# Mutating a minibinder against a short-chain dehydrogenase/reductase

The target is a short-chain dehydrogenase/reductase from leotiomyceta.

Target sequence: MAPGLKSVLITGCSAGGIGGGLAEAFHEKGYHVFATARTPSKISQSLAEAPNVTVLTLDVLSSELIAAAVESVTKVTGGKLDVLVNNSGTMMVMPALDSSIEEGKRLFDTNYWAVLAMIQAFAPLLIEAKGCIVNNTSVSGVVPFGAFGSIYNSSKAAALLGSESWRLELAPLGVRTITLVTAAVKSNVFTNLKPTKIPENSYYYGIKGYIEELCDGRLQASGITSKQFGVKVVREVEKGRTGKYWVGGGAVSARYAIWLLPESMMDRLLAFLFPFAKLLQTYVKSKE

Starting binder sequence: SRDELILKILIYVFHELDGEYTKKEIIDFLYDLFKDPSDFTKEEIKEFLDNEDEVVEEMKEFMQ

The predicted pose of the binder on its target:
Amino acid sequence: MAPGLKSVLITGCSAGGIGGGLAEAFHEKGYHVFATARTPSKISQSLAEAPNVTVLTLDVLSSELIAAAVESVTKVTGGKLDVLVNNSGTMMVMPALDSSIEEGKRLFDTNYWAVLAMIQAFAPLLIEAKGCIVNNTSVSGVVPFGAFGSIYNSSKAAALLGSESWRLELAPLGVRTITLVTAAVKSNVFTNLKPTKIPENSYYYGIKGYIEELCDGRLQASGITSKQFGVKVVREVEKGRTGKYWVGGGAVSARYAIWLLPESMMDRLLAFLFPFAKLLQTYVKSKE
Amino acid sequence: SRDELILKILIYVFHELDGEYTKKEIIDFLYDLFKDPSDFTKEEIKEFLDNEDEVVEEMKEFMQ
């Protein structure tokens, strides 16, 4: 690592995703980037071959791989980490009544518990650097965008409130925390997900086509690019932000709509934008 | 007014959705949303939408 560079570790850096855009943006700003993924070959070749980039195999669910990542960062930096970006996450789209509790627990392992595990493991390096943690959460943790995401939404709400709670605890230790409240970002991650299959015995089977289409990425089509997202995040890190940052396509309007609209108006807006209840009632009436 | 501010933020939301909904669909939704108590006629809502560019610029400044 060249002397005097700041360092960043980013979870979930597969090409075409938010983590890849973050890694590129931090690298262009002169950071030494620890680009991590469960499958490192999915990290873009141009990033992996760039100077001042270290590629690490990291599954955030593996305590052994987390410890190995701490050792690798320590060896390269001499015992500091300036920025930790907790970006790894997974999505689930399924009616609550049809959801596997065990799959839901595993989703929380990734979206919530792994974030805390990463913070615990890197805390000594972050404290030494007087560094910054960036936790990627979601507007879906604030209002139920996208319908049929109750477990995913709940996991992002837990991460959001957890991140804000940890921010208060870590500040007196000299560590800043930025809680990203992320709206729409263009990503090919959704085009690679397996389609949700609604069980034949579901109360929602009559609208399974609507539910299955929620997985095709159309909700993110109006979003900013992952690179634009990365540039905005790096800017906020460099400005010294602490606390929430609303970012992505529609983020600012969502923030103000959530602040200003009474609950009944918000419910009616969401029903207009995501009209599954009307669609389900139309199906029910067609059987009468 | 508070209701006018809410109306303007919703016009901005629909502006960001660009072409997802017809002007008629937006007018009908907004009219029903404010209907009880009624704060806006459909013609008043249409006037705001006819001046969408001015509303959008105002809301960009407000939300800075």
């Amino acid at each position: 690592m060249a002397p005097g560079l700041k360092s960043v570790l980013i979870t979930g850096c597969s090409a075409g995703g938010i983590g890849g855009g973050l890694a590129e943006a931090f690298h262009e700003k002169g950071y030494h980037v620890f680009a991590t993924a469960r499958t490192p070959s999915k990290i873009s070749q141009s990033l992996a071959e760039a100077p001042n980039v270290t590629v690490l195999t990291l599954d955030v669910l593996s305590s052994e791989l987390i410890a190995a990542a701490v050792e690798s960062v320590t060896k390269v930096t001499g015992g500091k980490l300036d920025v930790l970006v907790n970006n790894s996450g997974t999505m689930m789209v399924m009616p609550a009544l049809d959801s596997s509790i065990e799959e839901g627990k595993r989703l929380f392992d990734t979206n919530y518990w792994a974030v805390l595990a990463m913070i615990q493991a890197f805390a000594p390096l972050l404290i030494e650097a007087k560094g910054c943690i960036v936790n990627n959460t979601s507007v879906s943790g604030v209002v139920p965008f996208g319908a049929f995401g109750s477990i995913y939404n709940s996991s992002k709400a837990a991460a959001l409130l957890g991140s804000e709670s940890w921010r208060l605890e870590l500040a007196p230790l000299g560590v800043r925390t930025i809680t990203l409240v992320t709206a729409a970002v263009k990503s090919n991650v959704f085009t690679n997900l397996k389609p949700t299959k609604i069980p034949e015995n579901s109360y929602y089977y009559g609208i399974k086509g609507y539910i299955e289409e929620l997985c095709d990425g159309r909700l993110q089509a109006s979003g900013i690019t992952s690179k634009q997202f990365g540039v905005k995040v790096v800017r906020e890190v460099e400005k010294g932000r602490t606390g929430k940052y609303w970012v992505g396509g529609g983020a600012v309007s969502a923030r103000y709509a959530i602040w200003l609209l009474p609950e009944s108006m918000m419910d009616r807006l969401l029903a207009f934008l995501f009209p599954f209840a009307k669609l389900l009632q139309t199906y029910v009436k067609s059987k009468e | 007014s508070r209701d006018e501010l809410i109306l303007k933020i919703l016009i901005y939301v629909f502006h960001e959705l660009d072409g997802e909904y017809t002007k008629k669909e937006i007018i009908d939704f907004l009219y029903d949303l404010f209907k009880d108590p009624s704060d806006f006629t459909k013609e008043e809502i249409k006037e705001f939408l006819d001046n969408e560019d001015e509303v959008v610029e105002e809301m960009k400044e407000f939300m800075q």

All complexes shown here are computer models, and the binding outcomes drawn from them are predicted rather than measured.

## E25->Y

Q: What happens when E25, in the binder's second helix, becomes tyrosine?

A: The predicted effect is neutral, so the starting design remains the reference. E25 only grazes target F272, whereas Y25 packs against it. Pairing two aromatic rings is chemically reasonable, but here it brings no clear benefit.

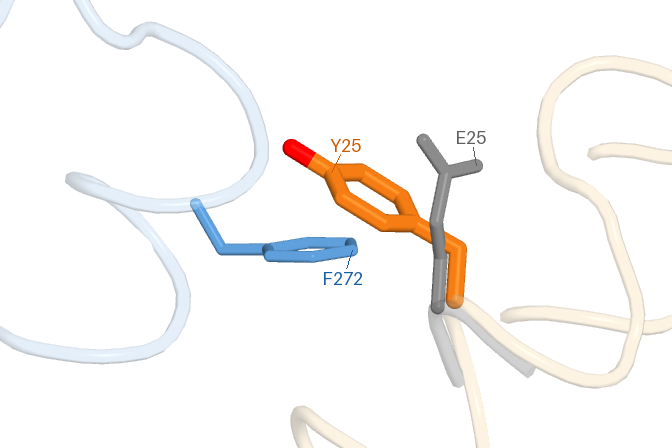
E25->Y beside target F272, with the old side chain in gray, the new one in orange and the target in blue. Throughout, dashed lines are the polar contacts of just the one model drawn; the discussion ignores those that don't recur across predictions.

## E25->W

Q: How does tryptophan fare at the same binder position?

A: This variant is far inferior by the score and is set aside. The model cannot place W25 reliably, so there are no new contacts to compare with the glutamate's light touch on target F272. The larger ring may be hard to accommodate, though that is a guess.

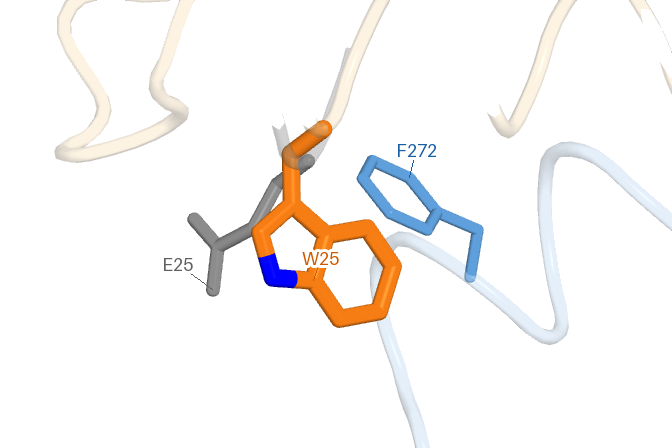
E25->W, shown with target F272.

## D3->Y

Q: What does tyrosine do in place of D3, early in the binder's first helix?

A: It is expected to enhance affinity, and D3->Y joins the reference. The aspartate has no consistent contact with the target, while Y3 reaches target M265. Aromatic rings pair well with methionine, so the gain plausibly comes from burying more nonpolar surface.

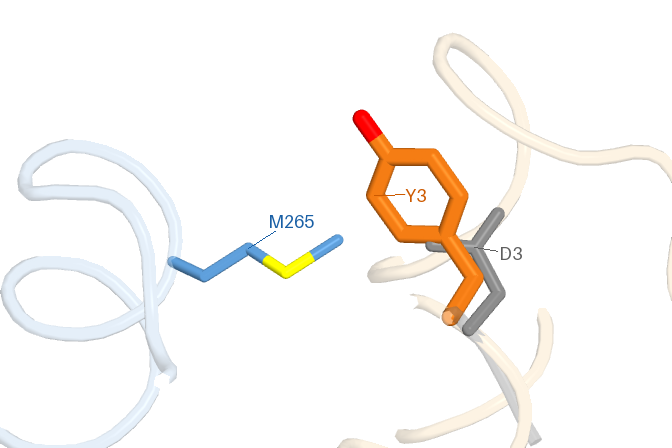
D3->Y, shown with target M265.

## M63->V

Q: What follows from replacing M63, in the binder's third helix, with valine?

A: The predicted effect is strongly negative, and M63 stays. Methionine lies against target V252 and Y256. Valine keeps Y256 and adds a backbone hydrogen bond with it, but loses V252, probably for lack of reach. New contacts from binder V13, F14 and E16 to target S253, L269 and G250, respectively, do not compensate.

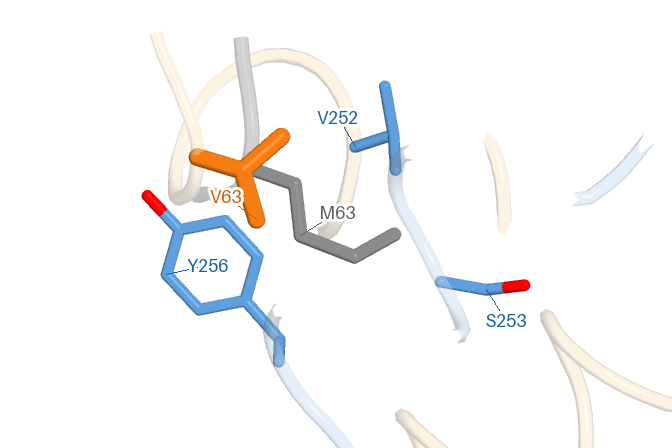
M63->V with target V252, S253 and Y256.

## M63->Y

Q: And if binder M63 becomes tyrosine?

A: Affinity is expected to fall sharply, so the reference is unchanged. Y63 hydrogen-bonds to target R255 and rests against R255, Y256 and W259, but leaves V252. Binder Y12 picks up target V252 and Y256, while binder Y3, I6 and I9 lose target M265, L261 and A257, respectively. The ring seems to gain its new partners at the expense of packing along the first helix.

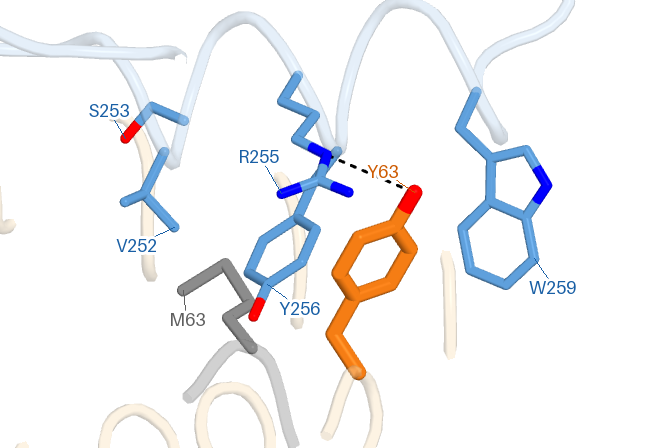
M63->Y among target V252, S253, R255, Y256 and W259.

## V13->I

Q: What is the effect of changing V13, in the binder's first helix, to isoleucine?

A: The variant is superior by the score and becomes the reference, now carrying Y3 and I13. V13 just brushes target S253, and I13 brushes both S253 and A257. The extra carbon may fill a little space beside these small residues, although such faint contacts explain the gain only in part.

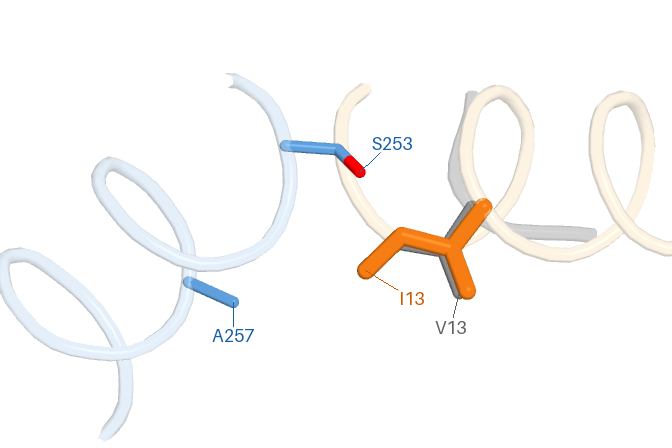
V13->I beside target S253 and A257.

## L10->Y

Q: How does the design respond when L10, also in the binder's first helix, becomes tyrosine?

A: The predicted effect is large and negative, so leucine is kept. L10 nestles against target L269, whereas the tyrosine has no dependable modelled position. One possibility is that this nonpolar spot cannot take a longer ring with a polar tip.

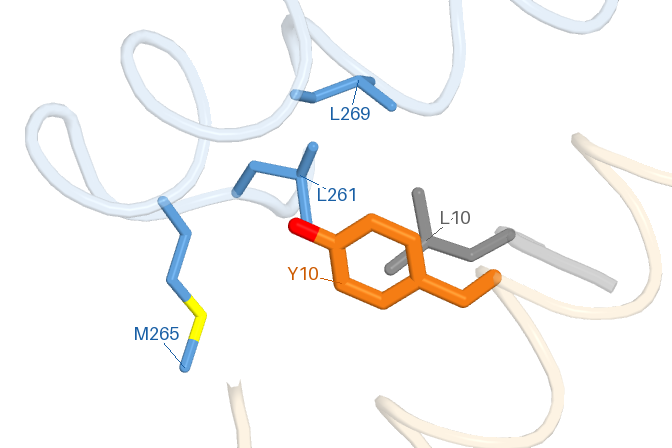
L10->Y with target L261, M265 and L269.

## M63->L

Q: What does leucine do at binder position 63?

A: It is expected to reduce affinity greatly and is not kept. Like valine, it touches target Y256 and forms a backbone hydrogen bond there, but misses V252. Binder L10 gains target L261, yet binder I9 loses target A257, binder F62 loses target Y256, and binder R2 loses its hydrogen bond to the target L260 backbone. Similar size and hydrophobicity apparently cannot replace methionine's flexible, unbranched shape.

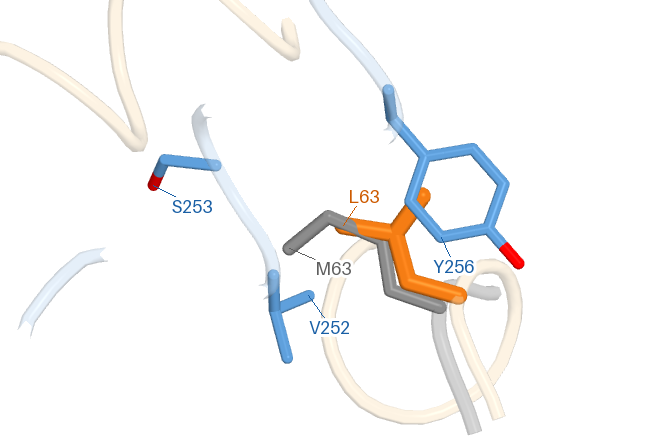
M63->L with target V252, S253 and Y256.

## L33->F

Q: What comes of exchanging L33, in the binder's second helix, for phenylalanine?

A: By the score the variant is much inferior, and L33 remains. Both residues pack against target M265 and R268 and make a backbone hydrogen bond with R268. The one contact lost is between binder P37 and target M265. The ring may crowd this area, but the contacts do not account for so large a drop.

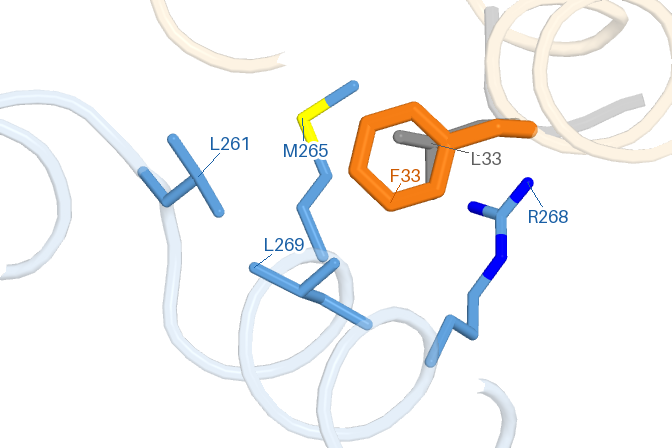
L33->F among target L261, M265, R268 and L269.

## F62->H

Q: What if F62, in the binder's third helix, becomes histidine?

A: The predicted effect is heavily negative, and the reference keeps F62. Phenylalanine leans on target Y256, while histidine finds no lasting partner. Binder R2 also loses its hydrogen bond to the target L260 backbone, and binder I6 and I9 part from target L260 and A257, respectively. The smaller, more polar ring probably gives up packing that also steadies the first helix.

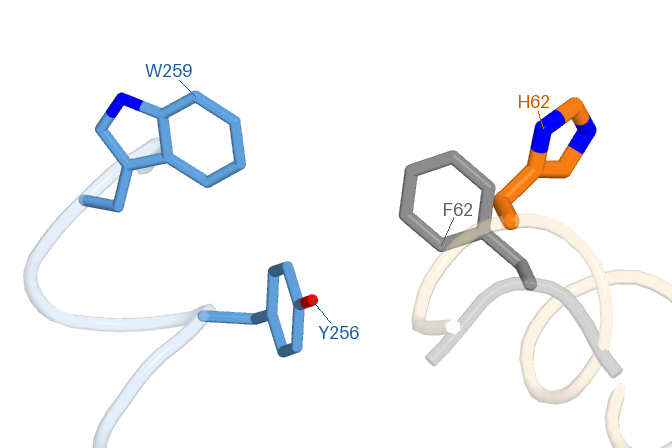
F62->H near target Y256 and W259.

## Y21->E

Q: How does glutamate perform in place of Y21, in the loop after the binder's first helix?

A: It is expected to reduce affinity substantially and is dropped. Y21 spans target F272 and L273, but E21 contacts only F272. Binder F14 and L17 take up L273, and F14 also gains target L269, without rescuing the variant. A charged group is likely a poor match for this hydrophobic patch.

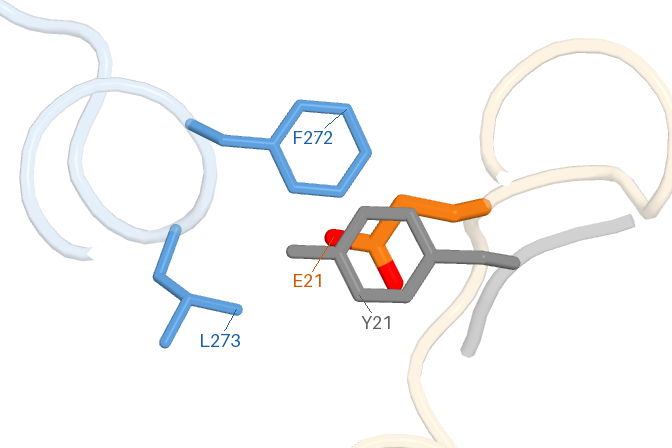
Y21->E beside target F272 and L273.

## M63->S

Q: What happens with serine at binder position 63?

A: The variant is far inferior by the score, so methionine stays. S63 contacts target Y256, with a backbone hydrogen bond, but not V252. Binder I6 trades target L260 and L261 for P262, and binder R2 loses its bond to the L260 backbone. Binder L10 and Y12 gain target L261 and V252, respectively. As in the tyrosine variant, reaching V252 from Y12 appears to be no substitute for M63.

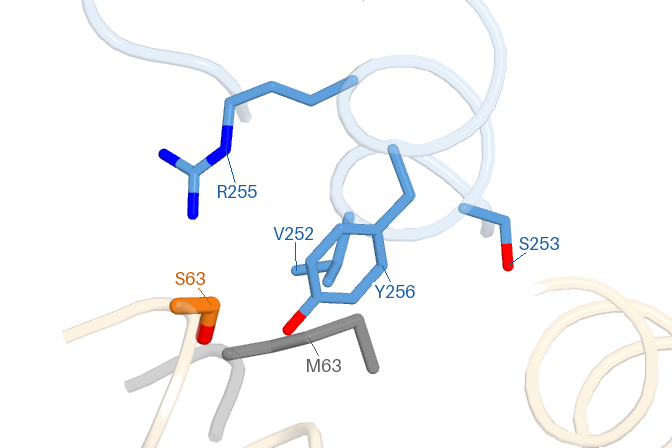
M63->S with target V252, S253, R255 and Y256.

## Y21->I

Q: What is the result when binder Y21 becomes isoleucine?

A: The predicted effect is negative, though less so than for glutamate, and Y21 is retained. I21 holds target F272 but not L273. Binder F14 gains target L269, while binder R2 no longer bonds to the target L260 backbone. Together, the two variants suggest that both nonpolar character and the ring's reach matter here.

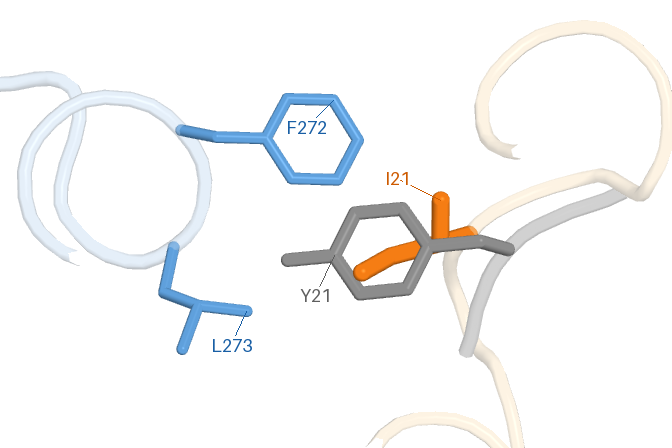
Y21->I beside target F272 and L273.

## I13->E

Q: What does glutamate do in place of I13 in the binder's first helix?

A: It is expected to reduce affinity markedly, and I13 stays. Where isoleucine lightly touches target S253 and A257, E13 packs against S253 and hydrogen-bonds to it. Binder I9 and M63 also gain S253, but binder Y12 loses it, and I9 leaves target A257 and L260. The new bond probably cannot repay the lost nonpolar packing and the cost of partly burying a charge.

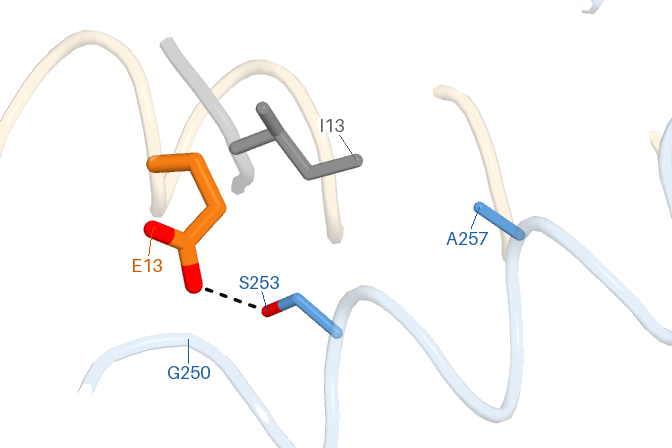
I13->E with target G250, S253 and A257.

## P37->E

Q: What follows when P37, in the loop after the binder's second helix, becomes glutamate?

A: The predicted effect is positive, and the mutation enters the reference. Both side chains rest on target M265, so the contacts do not explain the gain. Removing proline's rigid ring may let the loop settle more comfortably.

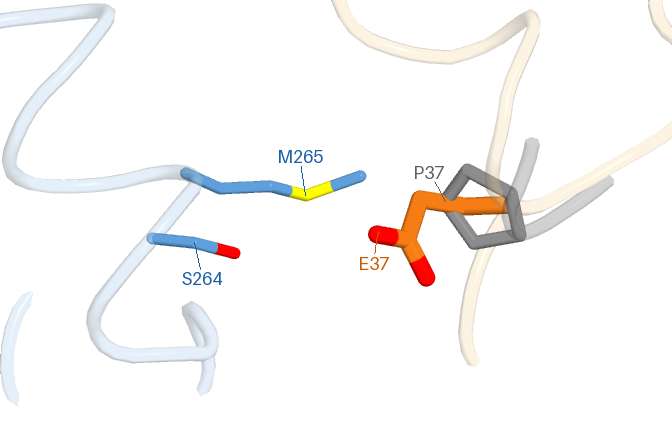
P37->E beside target S264 and M265.

## The resulting design

The best design combines D3->Y, V13->I and P37->E and is far superior to the start by the score. Its interface is predicted with confidence.

Final binder sequence: SRYELILKILIYIFHELDGEYTKKEIIDFLYDLFKDESDFTKEEIKEFLDNEDEVVEEMKEFMQ

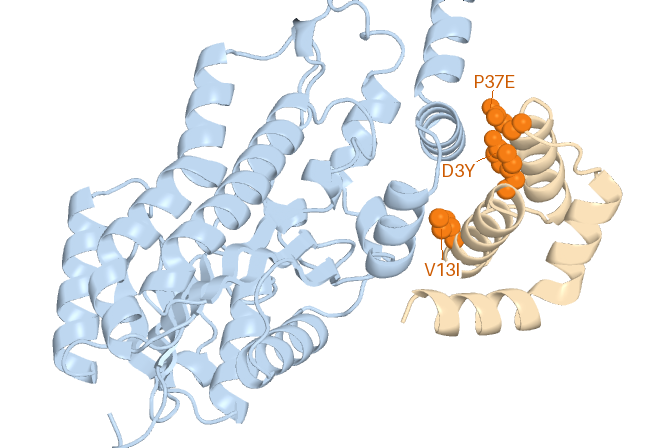
The final complex, with the target in pale blue, the binder in pale orange and the side chains that differ from the start as orange spheres.

The predictions favor a binder that covers the target's largely helical, hydrophobic stretch from V252 to L273 with closely fitted nonpolar side chains. In the binder's first helix, Y3 meets target M265, aliphatic L5, I6, I9 and L10 cover target Y256, L260, L261 and L269, and F14 meets target F272. Binder Y12 packs against target S253, and binder E16 gives that serine a hydrogen bond. In the second helix, binder F29, L33 and F34 cover target M265, R268, L269 and F272, with backbone hydrogen bonds linking binder D32 and L33 to R268.

Among the binder residues compared, the models prefer tyrosine at 3 and 21, leucine at 10 and 33, isoleucine at 13, glutamate at 37, phenylalanine at 62 and methionine at 63, where it bridges target V252 and Y256. They disfavor the larger rings tried at 10 and 33, tryptophan at 25, negative charge at 13 or 21, isoleucine at 21, histidine at 62 and every replacement tried at 63. Overall, they favor preserving and extending the existing nonpolar packing over adding hydrogen bonds that disturb it.